The target was a polyketide cyclase/dehydrase from Sebaldella.

Target sequence: MWTYIHEKECNIDIDRLWDLYSNVENWKLWDEEVGSISIDGKFTAGTKGVMTMTGQEPMNFTLTTVEEKKCFIDETVIEPLNVSIIVGHFIEKKTNDRFFLRHSVIIKGENADMVAEQIGESFTVDIPDSMEKLIKLSSKG

Starting antibody Fv, with heavy (HC) and light (LC) chains each numbered sequentially: VH: EVQLVESGGGLVQPGGSLRLSCAASGFLVMFFNMHWVRQAPGKGLEWVGALDFNENRRYNSNLKSRFTISRDTSKNTVYLQMNSLRAEDTAVYYCARSIAGRRGPYFDYWGQGTLVTVSS VL: DIQMTQSPSSLSASVGDRVTITCRASESIRSALSWYQQKPGKAPKLLIYNANNLYSGVPSRFSGSGSGTDFTLTISSLQPEDFATYYCKQDYSVPRTFGQGTKVEIK

Computed backbone of the complex, before any changes:
């Protein structure tokens, strides 16, 4: 099992931040590599979706955890590699306007260490920049 | 050291079949997207097709029923099966690699190519 | 299919010259464009990815710019080893498509 974490203290409007997460059409505003994304229901645990990064094939994912204004986690299973890619998005409130924002990537499965060694950076390289955009878009001003 | 070595080219008659191999070293093909690109003598580059890490196969529409891409992960090798060959299929055939993720569709490593000549 | 049009198809320049090559896509590909150098009898080599990112080990005299439909490869000071044919490729969609190439000859 391989784990990556990036976190940042920020000053954001929690309602705007949650809208950027929960309305998946907004993902392209803070994640430049999202070409298209859709989900087959409400933004709740168990909902399935399809995301296509620019120039890549569509990938199926499942929302495995959704706690409004606290976190959501999605999972992408890559059957030929015998791994799952688990992406976590966490919001920890400190004061009215002060939060820690954390994005995590976990690679699980039989080939997790090899996948991380060979291509792990390709799942995480944009996370710091994506979080900066997300914070900017959700800032109180 | 990342290397790609194509083999299996040669002279074949129209209507014939040929199987090209791309042997990879320095990385595992199962974790990457693998592509075939061809170049007819004196001409530009034409993408033939790809096999992605998730086993999706895509082909240039001009070729889709005649060419098949496959892999053997135990031999770390990608194949191009070419059937019903025509004179216009005469080209140097390259294999190339792209990464399976963000910013990945560019071809960072290429083999040196293998020549296929389709002639009576 | 997205058509890629390069210009010029060939050019001659002297060592030290600034050389520019353009590539136009038939529809927006955002920044999904890569540039390749091919010398006679050799496989192509990657120079630039994602429009303006210099690939590791490529000399800094090479640079890329553009987005949308119009892209440029620049060689700031042409060297004797830069004699080659240059290709752009759109990385936005399947099928992958290349420009027709630009042959650079050194006087």
């Amino acid at each position: 099992m391989w784990t990556y974490i990036h976190e940042k203290e920020c000053n954001i409007d929690i309602d705007r931040l949650w809208d950027l997460y929960s309305n998946v059409e907004n993902w392209k505003l803070w994640d430049e590599e999202v070409g298209s994304i859709s989900i087959d229901g409400k933004f709740t645990a168990g909902t399935k979706g399809v995301m296509t990064m620019t120039g890549q094939e569509p990938m199926n994912f499942t929302l495995t955890t959704v706690e409004e204004k606290k976190c959501f986690i999605d999972e992408t299973v890559i059957e030929p590699l015998n791994v799952s890619i688990i992406v976590g998005h966490f919001i920890e409130k400190k004061t009215n306007d002060r939060f820690f924002l954390r994005h995590s990537v976990i690679i699980k499965g039989e080939n997790a260490d090899m996948v991380a060694e060979q291509i792990g950076e390709s799942f995480t390289v944009d996370i710091p920049d994506s979080m900066e955009k997300l914070i900017k878009l959700s800032s109180k001003g | 050291e990342v290397q790609l070595v194509e083999s299996g080219g040669g002279l074949v008659q129209p209507g014939g079949s040929l199987r090209l191999s791309c042997a990879a070293s320095g990385f595992l093909v199962m974790f990457f997207n693998m592509h075939w690109v061809r170049q007819a003598p004196g001409k530009g580059l034409e993408w033939v097709g790809a096999l992605d890490f998730n086993e999706n196969r895509r082909y240039n529409s001009n070729l889709k029923s005649r060419f098949t891409i496959s892999r053997d992960t135990s031999k770390n090798t990608v194949y191009l099966q070419m059937n019903s060959l025509r004179a216009e299929d005469t080209a140097v055939y390259y294999c190339a690699r792209s990464i399976a993720g963000r910013r990945g569709p560019y071809f960072d490593y290429w083999g040196q190519g293998t020549l296929v000549t389709v002639s009576s | 299919d997205i058509q890629m049009t390069q210009s010029p198809s060939s050019l001659s320049a002297s060592v030290g010259d600034r050389v520019t090559i353009t590539c136009r896509a038939s529809e927006s590909i955002r920044s999904a464009l890569s540039w390749y150098q091919q010398k006679p009898g050799k496989a192509p080599k990657l120079l630039i990815y994602n429009a303006n990112n210099l690939y590791s080990g490529v000399p800094s005299r090479f640079s890329g710019s553009g987005s949308g439909t119009d892209f440029t490869l620049t060689i700031s000071s042409l060297q004797p080893e830069d004699f080659a044919t240059y290709y752009c490729k759109q990385d936005y969609s399947v099928p992958r498509t290349f420009g027709q190439g630009t042959k650079v000859e050194i006087k």

The structures and binding effects described here are plausible, but all were computed and none measured.

## Candidate 1

Introduced into the starting design, our first reference, HC F27V, M30R and R103K left predicted affinity about the same. HC V27 lost a glancing contact with target Q118, and HC R30 traded packing on target L81 for a hydrogen bond to the P80 backbone. HC K103 kept the salt bridge to target D126 and added one to E33, so gains and losses may have cancelled.

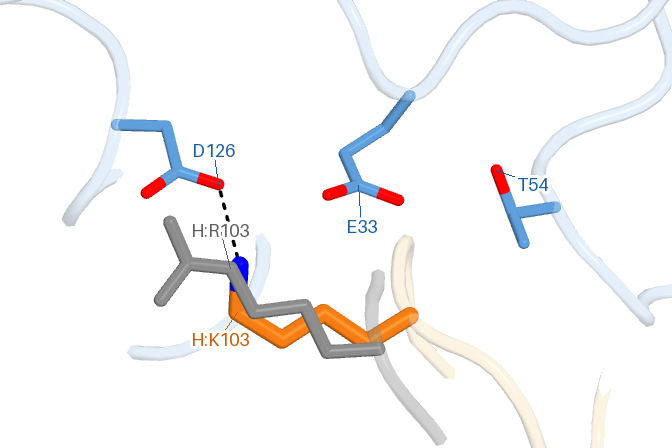
HC R103K near target E33, T54 and D126, with the old side chain gray, the new one orange and target residues blue. Throughout, dashed lines are the polar contacts of just the one model drawn; only those that persist from model to model count as bonds in the text.

## Candidate 2

When HC A100S and R102G went in with LC D91E, predicted affinity fell sharply. HC R102 had paired with target D31 and D126 and lain against E33 and M53; glycine only grazed this acidic patch. That loss probably outweighed the new backbone hydrogen bond from HC S100 to target S122, although no edit was isolated.

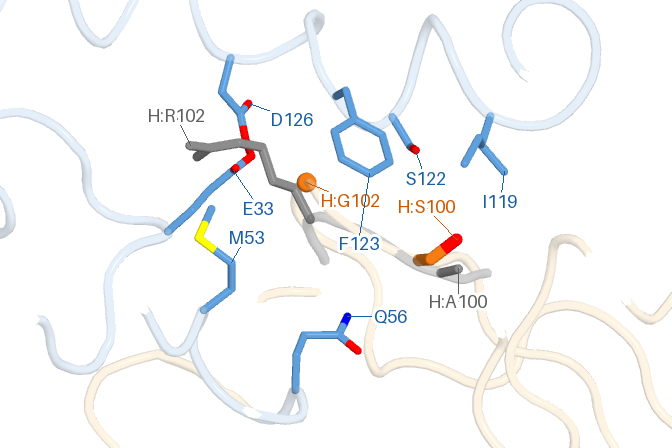
HC R102G and A100S beside target E33, M53, S122 and D126.

## Candidate 3

When HC F53Y, R58G and R102I were introduced into the reference, modelled binding was greatly weakened. The antibody could not be placed reliably, so its new contacts were unknown. The edits removed charges that had paired with target E57, D31 and D126, and added a hydroxyl to a ring facing hydrophobic M59, I78 and L81.

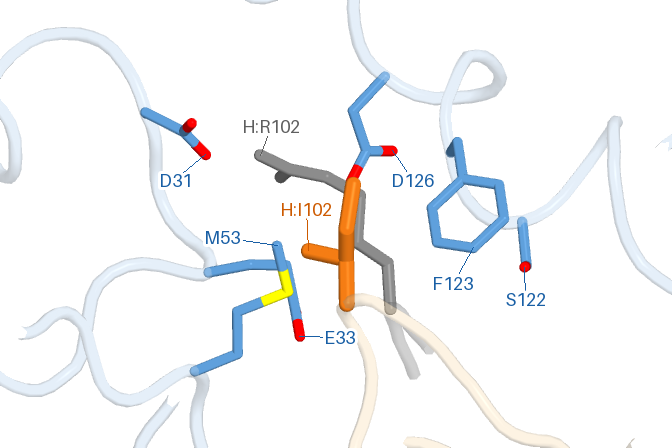
HC R102I, laid onto the reference's pose, near target D31, E33, M53 and D126.

## Candidate 4

The variant with HC F53Y, HC R102I and LC R96H was predicted to bind far less strongly. Again no trustworthy pose emerged, even with HC R58 retained. Suspicion fell on the edits shared with candidate 3, but replacing LC R96, which had hydrogen-bonded to the target G55 backbone, may also have hurt.

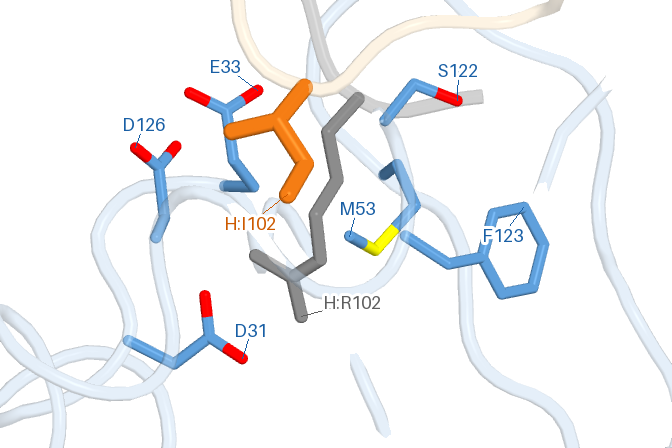
HC R102I with target D31, E33, M53 and D126.

## Candidate 5

With HC F31W, N33D and N56T, computed binding deteriorated greatly, and the pose was uncertain. HC F31 had nestled against target L81, M114, V115 and Q118, while HC N33 hydrogen-bonded to target Q56. Tryptophan may have been too bulky, or aspartate unwelcome near target E57.

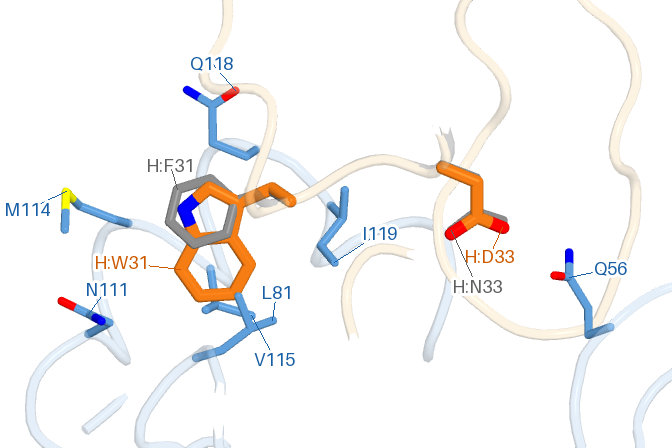
HC F31W and N33D, laid onto the reference's pose, near target Q56, L81, M114 and Q118.

## Candidate 6

Following HC N56Y, predicted binding was essentially unaltered. Like the asparagine, tyrosine rested on target E57; it also reached P58 and hydrogen-bonded to its backbone. These extra contacts brought no evident benefit, and the starting design remained the reference.

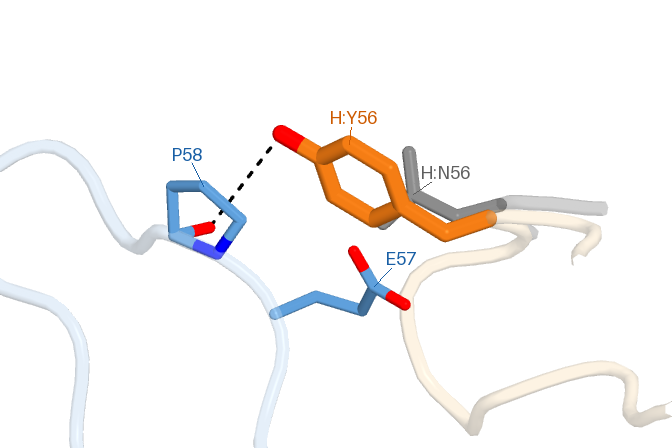
HC N56Y beside target E57 and P58.

## Candidate 7

Introduced alone, HC L28T gave a much improved predicted affinity and was carried forward in the new reference. In CDR-H1, leucine had only brushed target M114 and Q118, whereas threonine hydrogen-bonded to Q118 through both backbone and side chain. A small polar residue apparently suited this helical glutamine better. HC F31 also gained packing on target N111, and HC R103 on target V125.

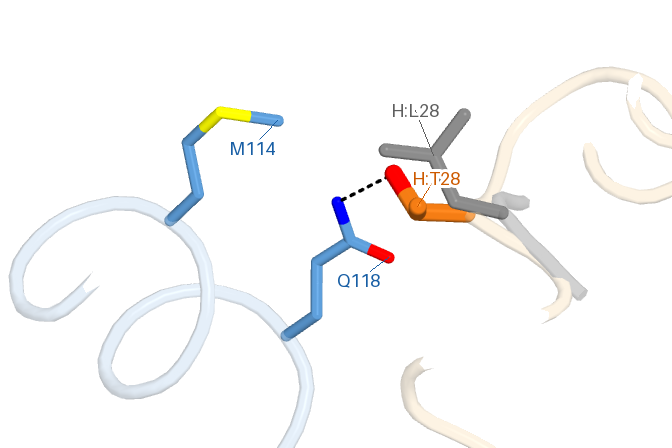
HC L28T beside target M114 and Q118.

## Candidate 8

When HC A100G, G101F and R102K went into CDR-H3, predicted affinity rose, and this became the reference. HC G101 had offered a backbone hydrogen bond to target Q56; phenylalanine now lay against target M59, I78, I119 and F123. HC K102 lost the arginine's salt bridge to target D31 but paired with E33 and D126, while HC R103 gained one to target E32. Covering the hydrophobic patch seemed the likeliest benefit, though the edits were not separated.

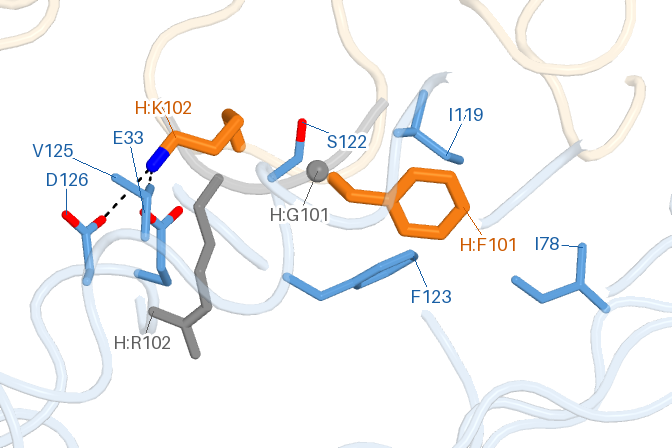
HC R102K and G101F among target E33, I78, I119, F123 and D126.

## Candidate 9

When HC F32R, R58Q and K102T entered the reference, modelled binding was severely weakened, with no dependable pose. HC F32 had packed against target Q118 and I119, where a charge might fit poorly. Neither of the other replacements could preserve the salt bridges to target E57, E33 and D126.

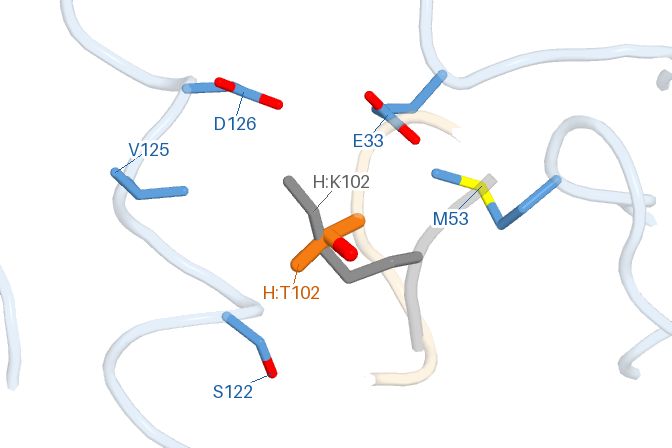
HC K102T near target E33, S122 and D126.

## Candidate 10

The HC M30Q, F32L and E55R variant was expected to bind less strongly. HC Q30 and R55 kept their predecessors' contacts with target L81 and P80, respectively, but HC L32 only skimmed target Q118 and I119. HC K102 also lost its salt bridge to target E33. Either loss could have contributed.

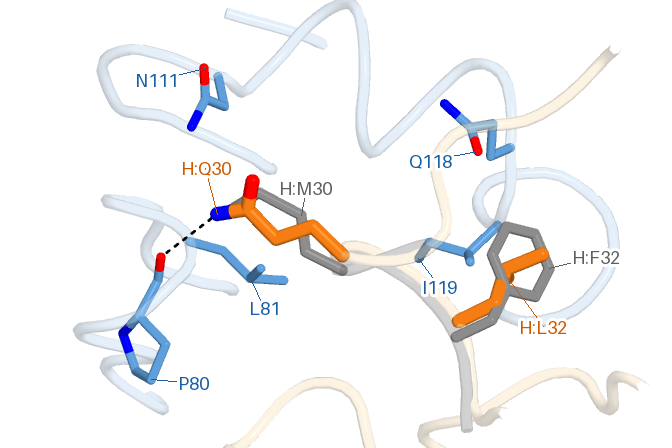
HC M30Q and F32L near target P80, L81, Q118 and I119.

## Candidate 11

With HC F32N alone, computed binding deteriorated sharply against the reference. Asparagine lost the ring's packing on target I119 and scarcely reached Q118, and HC K102 exchanged contacts with target E33, Q56 and S122 for M53 and F123. I inferred that the phenylalanine covered the helix and perhaps also steadied CDR-H3.

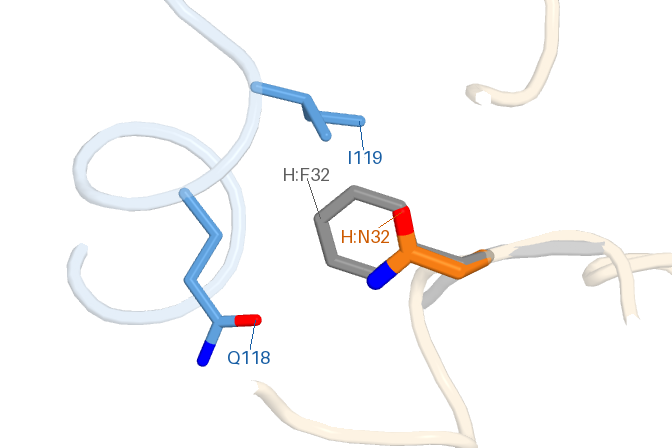
HC F32N beside target Q118 and I119.

## Candidate 12

Following HC F53P, HC R58M and LC R96G, predicted binding was reduced. Proline touched target L81 instead of M59 and I78, methionine met target E57 without a salt bridge, and glycine lost the hydrogen bond to the target G55 backbone. The cost could not be assigned to any one edit.

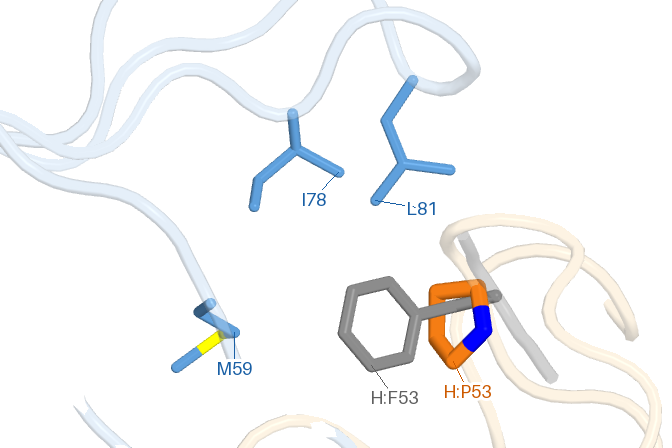
HC F53P near target M59, I78 and L81.

## Candidate 13

Introduced together, HC F31I, HC F32H and LC R30T gave a lower predicted affinity. HC I31 stayed on the target helix and reached I119, but let go of L81 and N111. HC H32 replaced packing with a hydrogen bond to target Q118, while LC position 30 was marginal before and after. Diminished packing by CDR-H1 seemed the likelier cause.

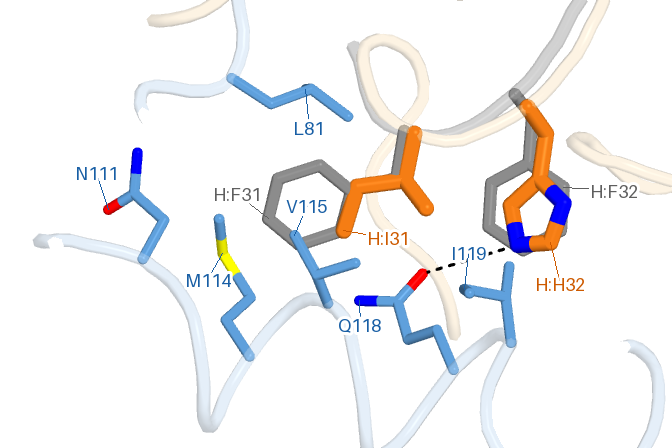
HC F31I and F32H among target L81, N111, Q118 and I119.

## Candidate 14

When HC R103K went in alone, predicted affinity held, and the reference stayed. Lysine kept the salt bridge to target E32 and the backbone hydrogen bond to E33, but lost the arginine's salt bridges to E33 and D126. As in candidate 1, either positive side chain seemed adequate.

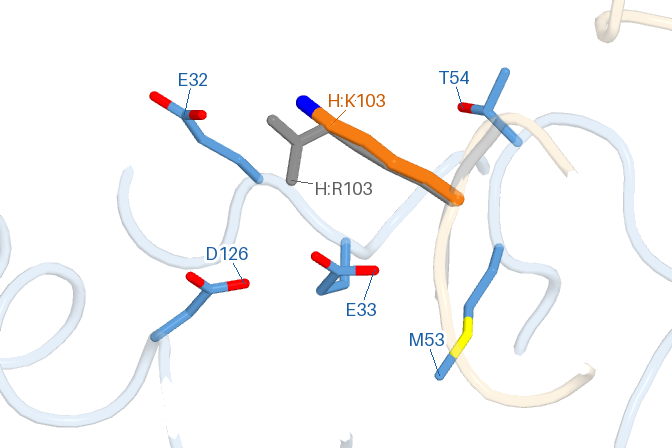
HC R103K near target E32, E33 and D126.

## Candidate 15

When HC F32V, G100W and F101Y were introduced, modelled binding was much weakened. HC W100 took over target I78 and I119, while HC Y101 lay against target M53, S122 and F123. HC V32 hardly reached the helix, and HC T28 lost its hydrogen bonds to target Q118. The added bulk apparently could not make up for a loosened CDR-H1.

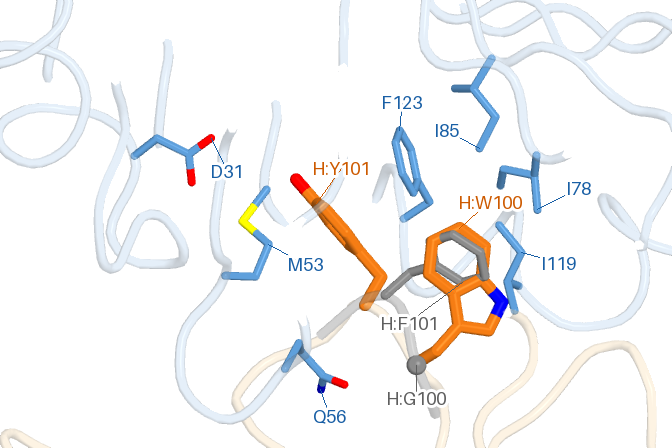
HC F101Y and G100W among target M53, I78, I85, I119 and F123.

## Candidate 16

The HC R58F variant was predicted to bind about as strongly as the reference and was not kept. Phenylalanine leaned on target E57 where arginine had formed a salt bridge, suggesting that this charge pair was replaceable.

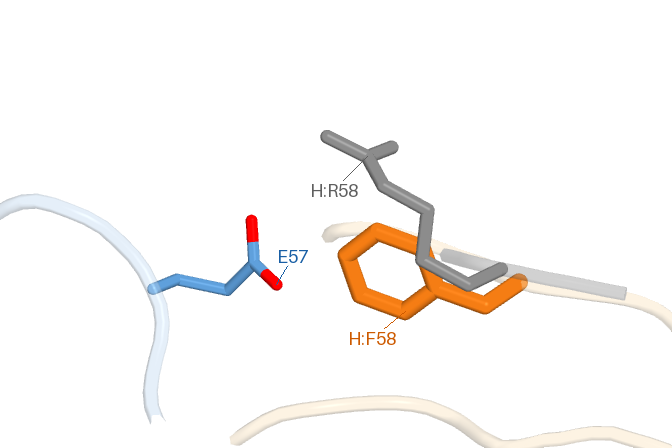
HC R58F beside target E57.

## What the target wanted

The best design was candidate 8, carrying HC L28T, A100G, G101F and R102K, with predicted binding far better than at the start.

Final sequence: VH: EVQLVESGGGLVQPGGSLRLSCAASGFTVMFFNMHWVRQAPGKGLEWVGALDFNENRRYNSNLKSRFTISRDTSKNTVYLQMNSLRAEDTAVYYCARSIGFKRGPYFDYWGQGTLVTVSS VL: DIQMTQSPSSLSASVGDRVTITCRASESIRSALSWYQQKPGKAPKLLIYNANNLYSGVPSRFSGSGSGTDFTLTISSLQPEDFATYYCKQDYSVPRTFGQGTKVEIK

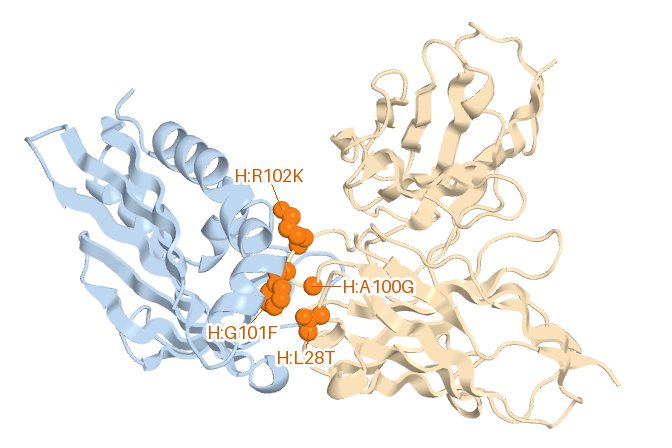
The final complex, with the target pale blue, the binder pale orange and side chains that differ from the start as orange spheres.

The predictions favored a small hydrogen-bonding residue at HC 28 and phenylalanine at HC 32, both against the target helix bearing Q118 and I119; single edits supported each. Combined edits suggested keeping phenylalanines at HC 31, 53 and 101 over the target's hydrophobic surface, and a positive charge at HC 102 facing target E33 and D126. The favored model also held the target's T54–Q56 loop through hydrogen bonds from HC N33, the CDR-H3 backbone, and LC Y92 and R96.

HC 103 accepted lysine or arginine, and HC 56 and 58 tolerated aromatic rings without benefit. The predictions argued against smaller or polar side chains at HC 32 and, less directly, against uncharged ones at HC 102.